Mutating an antibody Fv against protein adenylyltransferase

The target is protein adenylyltransferase: MNDRIEIAKKFAKTIKSDDIKLIMLFGSVARGEDTEESDIDILIVSPNADDLRYKINRIAVDIILEKDEVISPHLMTEEHFNKTKNNPFLTNVLNEGVVIG

The starting Fv has a heavy chain (H:) and a light chain (L:), each numbered sequentially: VH: QVQLVQSGAEVKKPGASVKVSCKASGYTSNKNSINWMRQAPGQGLEWMGWIIHLLDMETYADKFQGRVTFTLDTSISTAYMELSRLRSDDTAVYYCARGLLKKRRGAPEKWGQGTLVTVSS VL: DVVMTQSPLSLPVTLGQPASISCRSSQSLLRDMGNNRLHWYLQKPGQSPQLLIYLASNRAWGVPDRFSGSGSGTDFTLKISRVEAEDVGVYYCMQLLHLPVTFGQGTKLEIK

The predicted pose of the binder on its target:
């Protein structure tokens, strides 16, 4: 079994740049409830989220090929994050998630 | 049980484009790849690339970069391959095939029936 | 690109006799998790390819146990213990570790 937390931290380190304001691991991996079929849910907040999507998804493909693990990146702009942070999705992410970058 | 049904055979002139559809019937998840392969008459299989559903991310083999586009319309469970600037050596049967990302290391298991594309002047 | 080399390319076999097909890759297909990212397909005449063996040695669902796969790293073998008429077709090995995905040239199995 892969160490999914370590994979998530390496992913965060690989994508980290001044353009990214927050990287959070959330979902079943963050809760310690992941199963064999679980993916690795990661929130990524950047003012330039749309510009980063291709690069981030390319790195996620590399992890599929090398580690047989599926990163599920959730990209959003800083503006969208601030407007929706009190909505149910982000409330859950912020409560259960772990900042990894 | 998932089945992949492709669009019908096409005859094209050099310089034209072709768009082949691949519709998945039955239950599908977003943790899959849709692969595109082709097979020229009497020849072996050649991978053209794939699209990863969850990531909406295409990878094209270098040979086809700049001429091929993969798209996915999730509302109708249909993948598309469009090949432009056709030439006679693009005559082939084109296949779509689905692989499950977490199982069998994504090996394509369900294949469409194939679509013959004939390019003749 | 990873080159996949099959041998033989033509394989005439008498019904009921064994058959063996070799596949060699130009790079190792073995990764840290101990799985070889090598798969075998059969394309019967007039049909789409069908998965026979995945990860070098695992039979796909519905594949008879007379088919077996073995090998590791760069050298792989598909064996058919007793060839039947329905086994006629072209066999391909395929690697799915290094993009682009590549296939062997194919081995045409025929009943002589």
């Amino acid at each position: 079994m892969n160490d999914r937390i370590e994979i998530a931290k390496k992913f965060a380190k690989t994508i980290k740049s001044d353009d990214i304001k927050l990287i959070m691991l959330f979902g079943s991996v963050a809760r310690g409830e992941d199963t064999e079929e679980s993916d690795i849910d990661i929130l990524i907040v950047s003012p330039n989220a749309d510009d980063l999507r291709y690069k981030i998804n390319r790195i996620a493909v590399d992890i599929i090929l090398e580690k047989d693990e599926v990163i599920s990146p959730h990209l959003m702009t800083e503006e969208h994050f601030n407007k929706t942070k009190n909505n149910p999705f982000l409330t859950n992410v912020l409560n259960e998630g772990v900042v990894i970058g | 049980q998932v089945q992949l049904v492709q669009s019908g055979a096409e005859v094209k002139k050099p310089g034209a484009s072709v768009k082949v559809s691949c519709k998945a019937s039955g239950y599908t998840s977003n943790k899959n790849s849709i692969n595109w392969m082709r097979q020229a008459p009497g020849q072996g299989l050649e991978w053209m690339g794939w699209i990863i559903h969850l990531l909406d991310m295409e990878t094209y083999a270098d040979k086809f970069q700049g001429r091929v586009t993969f798209t996915l319309d999730t509302s109708i469970s249909t993948a598309y391959m469009e090949l432009s600037r056709l030439r006679s050596d693009d005559t082939a049967v084109y296949y779509c095939a689905r692989g499950l990302l977490k199982k069998r290391r994504g090996a394509p298991e369900k294949w469409g029936q194939g679509t013959l594309v004939t390019v003749s002047s | 690109d990873v080159v996949m080399t099959q041998s033989p390319l033509s394989l005439p076999v008498t019904l009921g006799q064994p058959a063996s097909i070799s596949c060699r890759s130009s790079q190792s297909l073995l990764r840290d998790m101990g799985n070889n990212r090598l798969h075998w397909y059969l394309q019967k005449p007039g049909q789409s390819p069908q998965l026979l063996i995945y990860l070098a040695s695992n039979r796909a669902w519905g594949v008879p146990d007379r088919f077996s796969g073995s090998g590791s790293g760069t050298d792989f073998t598909l064996k058919i213990s007793r060839v039947e008429a329905e086994d006629v077709g072209v066999y391909y090995c395929m690697q799915l570790l290094h993009l682009p995905v590549t296939f062997g040239q194919g081995t045409k199995l025929e009943i002589k």

All structures and changes in binding here are predicted by a model, and none is measured at the bench.

1. We begin with H:p.Leu54Phe in CDR-H2, and the model finds this variant more likely to bind. H:Leu54 only grazes target Asp39, Val70, Ile71 and Ser72, whereas the phenylalanine rests against Val70, probably because the larger ring reaches this hydrophobic loop residue better. H:Met57 also gains target Val61, while H:Lys31 loses a hydrogen bond to the backbone of target Glu37. This variant becomes the template, the best design so far, on which we build.

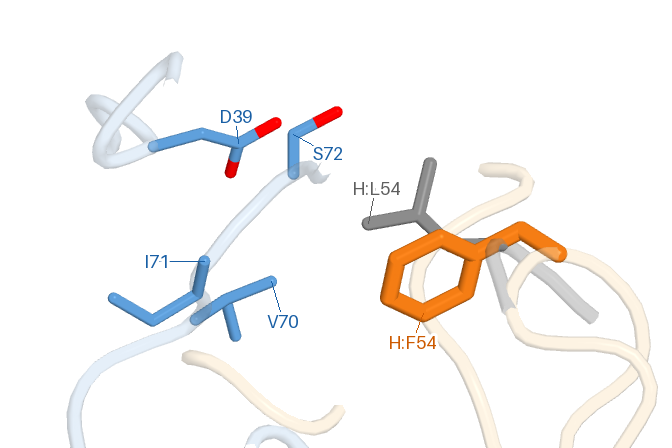
H:p.Leu54Phe is shown with the old side chain in gray, the new one in orange, and target Asp39, Val70, Ile71 and Ser72 in blue. The close-ups each come from a single predicted structure, whose polar contacts are dashed; the description keeps to bonds found in a majority of the models.

2. Next come H:p.Leu55Arg and H:p.Met57Val, both in CDR-H2, and predicted binding becomes far less likely. In the template, H:Leu55 lies against target Asn57, Ala60 and Pro73, with a backbone hydrogen bond to Asn57, while H:Met57 covers target Tyr54, Asn57, Arg58 and Val61. The model cannot place the variant reliably. Arginine may suit that largely nonpolar patch poorly, or valine may be too short. The template stays.

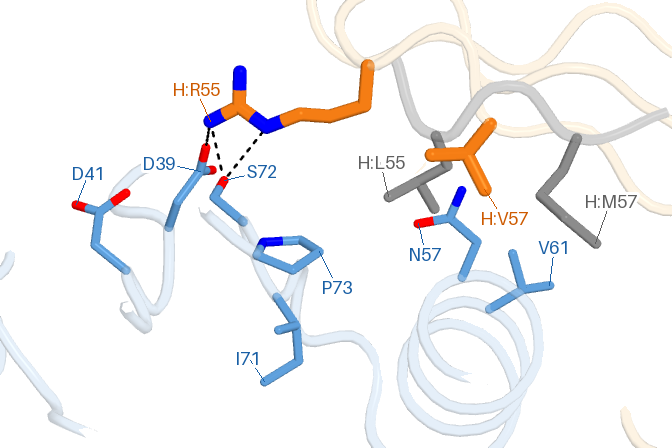
H:p.Leu55Arg and H:p.Met57Val appear with target residues including Asn57, Val61 and Pro73.

3. Pairing H:p.Phe54Asn with L:p.Arg31Ser in CDR-L1 gives a variant the model rates less likely to bind. The small, polar asparagine only skims target Asp39 and Val70, and L:31 stays at the fringe of target Glu66. H:Leu55 also loses its hold on target Asn57, and H:Met57 on target Val61. The missing ring is the likelier cause, though it is not tested alone, and we keep neither mutation.

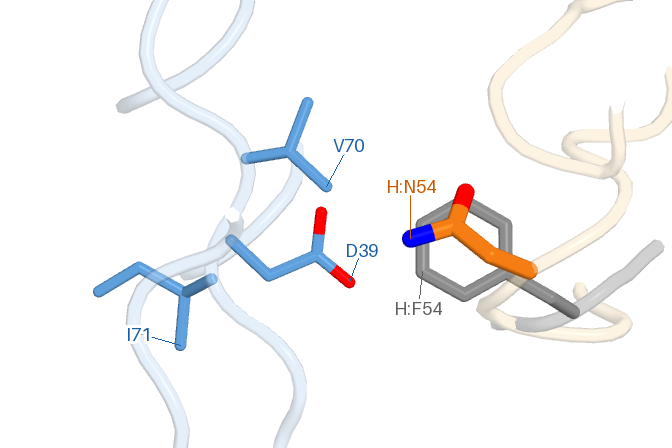
H:p.Phe54Asn is drawn beside target Asp39, Val70 and Ile71.

4. With H:p.Lys103Gly in CDR-H3, the predicted chance of binding is about the same. The lysine merely brushes target Glu37, while the glycine backbone hydrogen bonds to target Asp68. L:Arg37 trades its salt bridge with target Asp68 for a hydrogen bond to the Glu66 backbone, and H:Trp50 leaves target Leu65. Gains and losses seem to cancel, and the template stands.

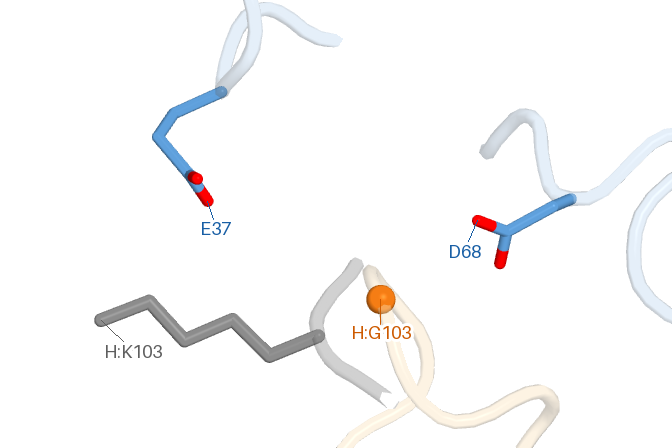
H:p.Lys103Gly is shown near target Glu37 and Asp68.

5. H:p.Glu58Asp shortens an acidic side chain in CDR-H2 and leaves the prediction essentially unchanged. Neither residue makes a lasting contact with the target, and the charge is preserved, so there is presumably little to disturb. We keep H:Glu58.

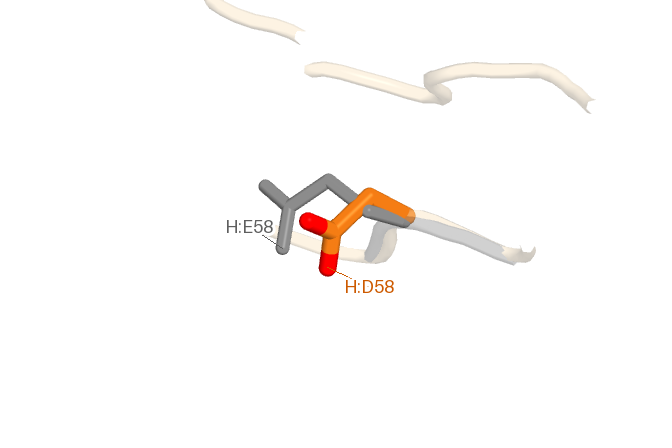
H:p.Glu58Asp is shown with no target residue near enough to draw.

6. Now we combine H:p.Lys31Leu in CDR-H1 with H:p.Phe54Leu, and the variant is far less likely to bind, by the model. The template's H:Lys31 forms a salt bridge with target Asp39 and joins H:Phe54 against target Val70. The variant has no dependable docked structure. Since the starting design does dock with H:Leu54, losing the lysine probably adds to the cost of losing the ring. Both mutations are dropped.

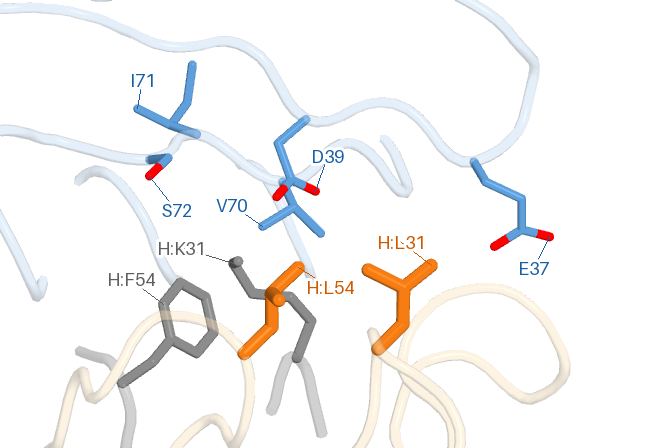
H:p.Lys31Leu and H:p.Phe54Leu appear with target Glu37, Asp39, Val70, Ile71 and Ser72.

7. For H:p.Lys31Ser together with L:p.Arg31Tyr, the model considers binding far less likely. It settles on no clear arrangement, so we reason from the template. Serine cannot replace the salt bridge to target Asp39, whereas L:Arg31 has only a glancing contact with target Glu66 to lose. That points to the lysine, although the bulky tyrosine may contribute. The template is unchanged.

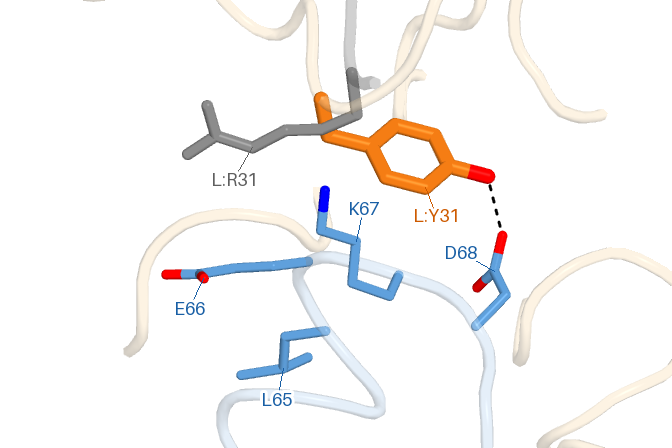
L:p.Arg31Tyr is drawn with target Leu65, Glu66, Lys67 and Asp68.

8. H:p.Leu55Thr comes with L:p.Leu96Lys in CDR-L3, and the predicted likelihood of binding falls steeply. There is no trustworthy complex to inspect. Threonine is shorter and more polar than the leucine that fits against target Ala60 and Pro73, and lysine brings a charge where L:Leu96 just reaches the hydrophobic target Leu65. Either could be responsible, and both leucines stay.

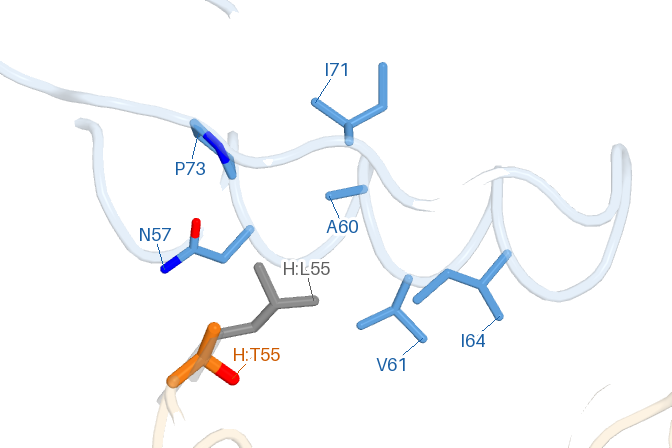
H:p.Leu55Thr is superimposed on the template's pose, among target residues including Asn57, Ala60 and Pro73.

9. A single CDR-H2 mutation, H:p.Ile52Asp, makes binding less likely in the model. The aspartate sits more closely against target Val61 than the isoleucine does, and H:Glu58 and H:Thr59 gain hydrogen bonds to target Arg58. However, H:Leu55 loses its backbone hydrogen bond to target Asn57, and H:Lys102 no longer leans on target Glu37. Pressing a carboxylate against a hydrophobic side chain may cost more than the new contacts return. We keep H:Ile52.

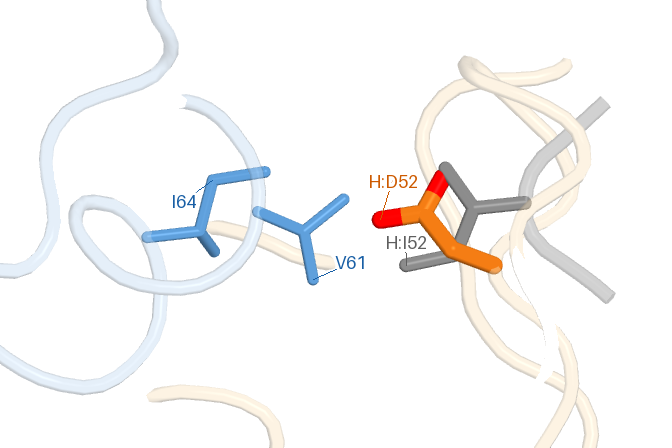
H:p.Ile52Asp is shown beside target Val61 and Ile64.

10. Take H:p.Arg105Trp in CDR-H3 with L:p.Arg37Gly in CDR-L1: the model finds this variant about as likely to bind as the template. Both arginines give up salt bridges with target Asp68, which the tryptophan hardly reaches, and the glycine has no stable contact. L:Asp32 gains contact and a backbone hydrogen bond with target Glu66, which may compensate despite their like charges. Neither mutation is carried forward.

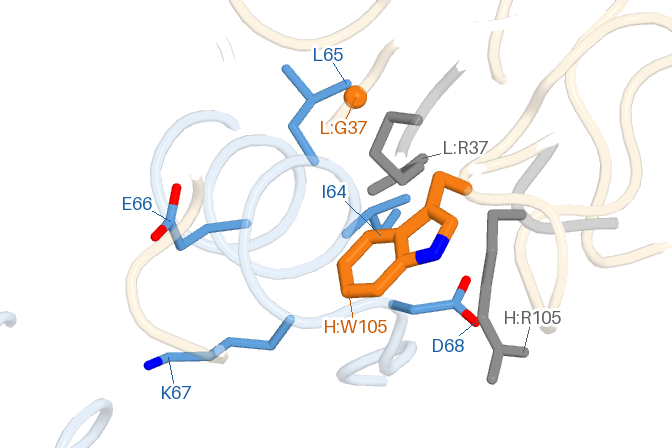
H:p.Arg105Trp and L:p.Arg37Gly appear with the target stretch from Ile64 to Asp68.

11. When H:p.Lys31Leu is paired with L:p.Arg37Tyr, binding is predicted to be far less likely. The mutations remove the charges that pair with target Asp39 and Asp68, respectively, and the model finds no convincing way to dock the variant. Variant 10 tolerates losing L:Arg37, so suspicion falls on losing H:Lys31, though tyrosine could also crowd the site. We stay with the template.

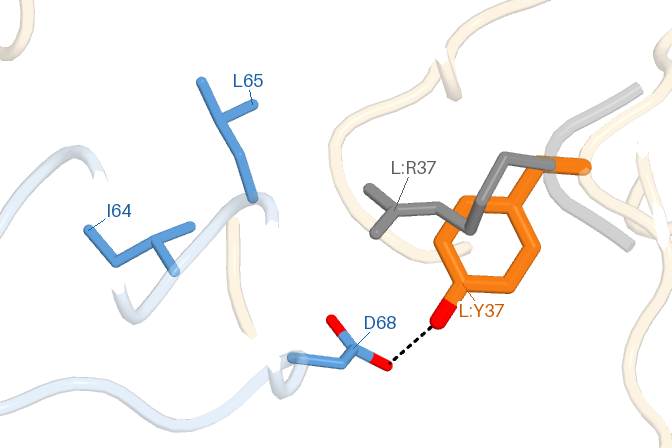
L:p.Arg37Tyr is drawn near target Ile64, Leu65 and Asp68.

12. With H:p.Met57Ile and L:p.Arg37Lys, the variant is far more likely to bind, by the model. Like methionine, H:Ile57 lies along the target helix at Tyr54, Asn57, Arg58 and Val61. L:Lys37 keeps the salt bridge with target Asp68 and adds a hydrogen bond to the backbone of target Leu65. The stiffer isoleucine and the added bond may both help, but these modest changes do not fully explain so large a gain. The pair enters the template.

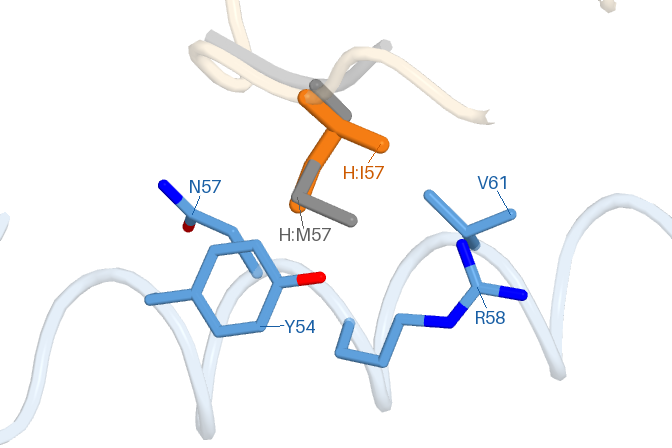
H:p.Met57Ile is shown with target Tyr54, Asn57, Arg58 and Val61.

13. H:p.Arg104Gly in CDR-H3 and L:p.Arg31Gly together raise the predicted likelihood of binding. The arginines only graze target Glu36 and Glu66, respectively, and the glycines have little contact themselves. Their neighbors gain instead: H:Lys103 settles against target Glu36, and L:Asp32 against target Glu66. Less bulk or a freer backbone may let the loops fit more closely. Both mutations join the template.

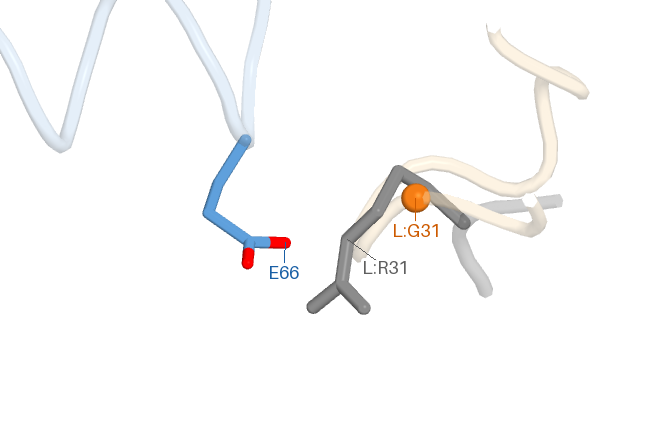
L:p.Arg31Gly is drawn beside target Glu66.

14. We turn to L:p.Met33Asp in CDR-L1 and L:p.Leu99Ile in CDR-L3, and the prediction hardly moves. L:Met33 rests against target Asp3 and Lys67. The aspartate keeps Lys67 and adds a hydrogen bond between its backbone and that of target Glu66, but sits near the like charge of target Asp68. L:Ile99 meets target Leu65 as leucine does, while L:Lys37 loses its bond to that residue's backbone. The trade looks even, and the template stands.

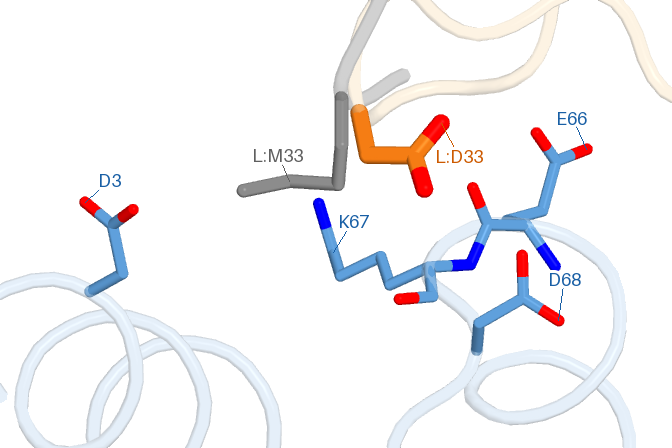
L:p.Met33Asp appears with target Asp3, Glu66, Lys67 and Asp68.

15. Combining H:p.Lys103Gly with L:p.Lys37Asn makes binding far less likely, according to the model. In this template, H:Lys103 lies against target Glu36 and forms a salt bridge with Glu69, and glycine keeps only a backbone hydrogen bond to target Asp68. L:Lys37 bonds to the backbone of target Leu65 and Glu66 and pairs with Asp68, all of which asparagine loses. The glycine is neutral in variant 4, but H:Lys103 does more now, so we cannot blame the asparagine alone. Both lysines stay.

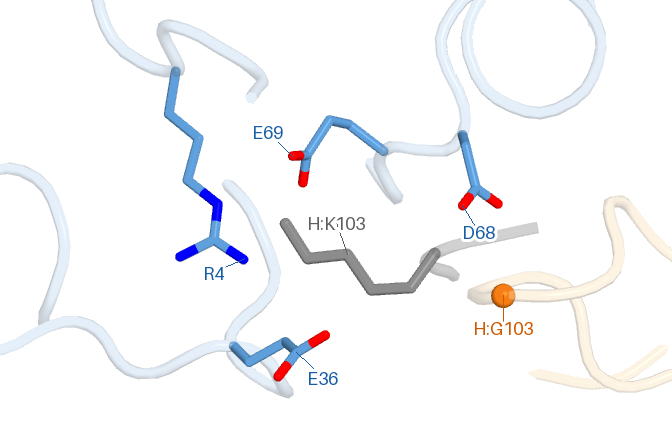
H:p.Lys103Gly is shown with target Arg4, Glu36, Asp68 and Glu69.

16. After H:p.Lys102Tyr in CDR-H3 and L:p.Leu99Met, the model sees binding as about equally likely. Tyrosine preserves the lysine's contact with target Glu37 and Val70, but loses the salt bridge to Asp39 and the hydrogen bond to the Glu37 backbone. L:Met99 still covers target Leu65. New hydrogen bonds, from H:Thr59 to target Arg58 and from L:Asn35 to target Asp68, may make up the difference. We adopt neither mutation.

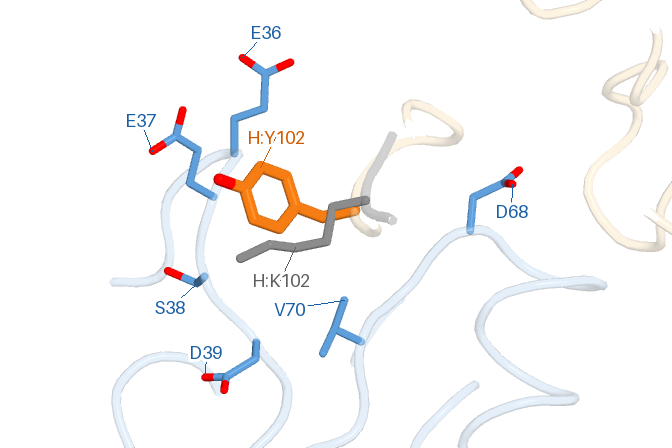
H:p.Lys102Tyr is drawn among target residues including Glu37, Asp39 and Val70.

17. The variant carrying H:p.Ile57Leu and L:p.Met33Glu is less likely to bind, by the model. H:Leu57 retains target Tyr54 and Val61 but lets go of Asn57 and Arg58, and H:Leu55 loses target Ala60. L:Glu33 gives up methionine's contacts with target Asp3 and Lys67 and puts a negative charge near target Asp68. An acid at L:33 is tolerated in variant 14, which hints that side-chain shape at H:57 matters, without isolating it. The template stays.

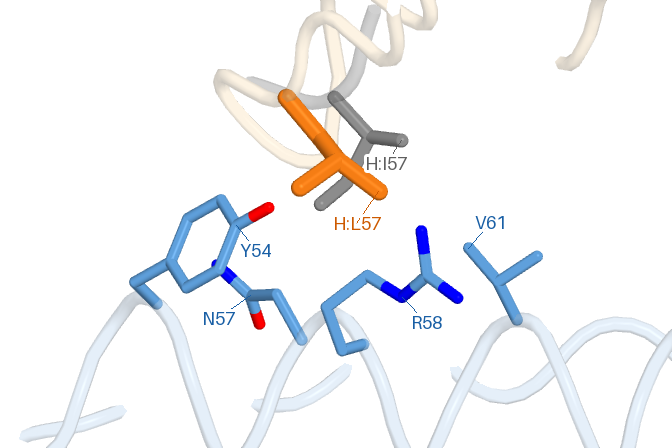
H:p.Ile57Leu appears with target Tyr54, Asn57, Arg58 and Val61.

The best design overall is variant 13, which the model finds far more likely to bind than the start, with a confidently predicted interface. It carries H:p.Leu54Phe, H:p.Met57Ile, H:p.Arg104Gly, L:p.Arg31Gly and L:p.Arg37Lys.

Its sequence is: VH: QVQLVQSGAEVKKPGASVKVSCKASGYTSNKNSINWMRQAPGQGLEWMGWIIHFLDIETYADKFQGRVTFTLDTSISTAYMELSRLRSDDTAVYYCARGLLKKGRGAPEKWGQGTLVTVSS VL: DVVMTQSPLSLPVTLGQPASISCRSSQSLLGDMGNNKLHWYLQKPGQSPQLLIYLASNRAWGVPDRFSGSGSGTDFTLKISRVEAEDVGVYYCMQLLHLPVTFGQGTKLEIK

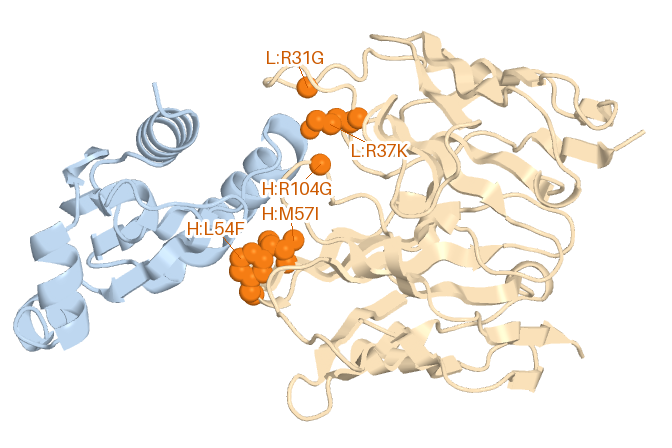
The whole final complex shows the target in pale blue and the binder in pale orange, with side chains that differ from the start as orange spheres.

So what does this target want? The predictions favor a hydrophobic CDR-H2, with an aromatic ring at H:54 for target Val70, leucine at H:55 for target Asn57, Ala60 and Pro73, and isoleucine at H:57 along the target helix from Tyr54 to Val61. H:Leu101 covers target Ile64, while H:Trp50, L:Leu96 and L:Leu99 gather around target Leu65. Isoleucine or methionine also appears acceptable at L:99.

Around these contacts, the model favors lysines that reach the target's acidic loops, chiefly H:Lys31 for Asp39, along with L:Lys37 for Asp68 and H:Lys103 for Glu69. The charge at H:102 seems more negotiable, and glycines at H:104 and L:31 are together preferred to arginines that scarcely reach the target.

The predictions argue against removing H:Lys31, shrinking H:Phe54, losing H:Lys103 and L:Lys37 together, or putting polar or charged side chains at H:52, H:55 or L:96. Most of these preferences come from paired mutations, so the most direct evidence is for phenylalanine over leucine at H:54 and isoleucine over aspartate at H:52.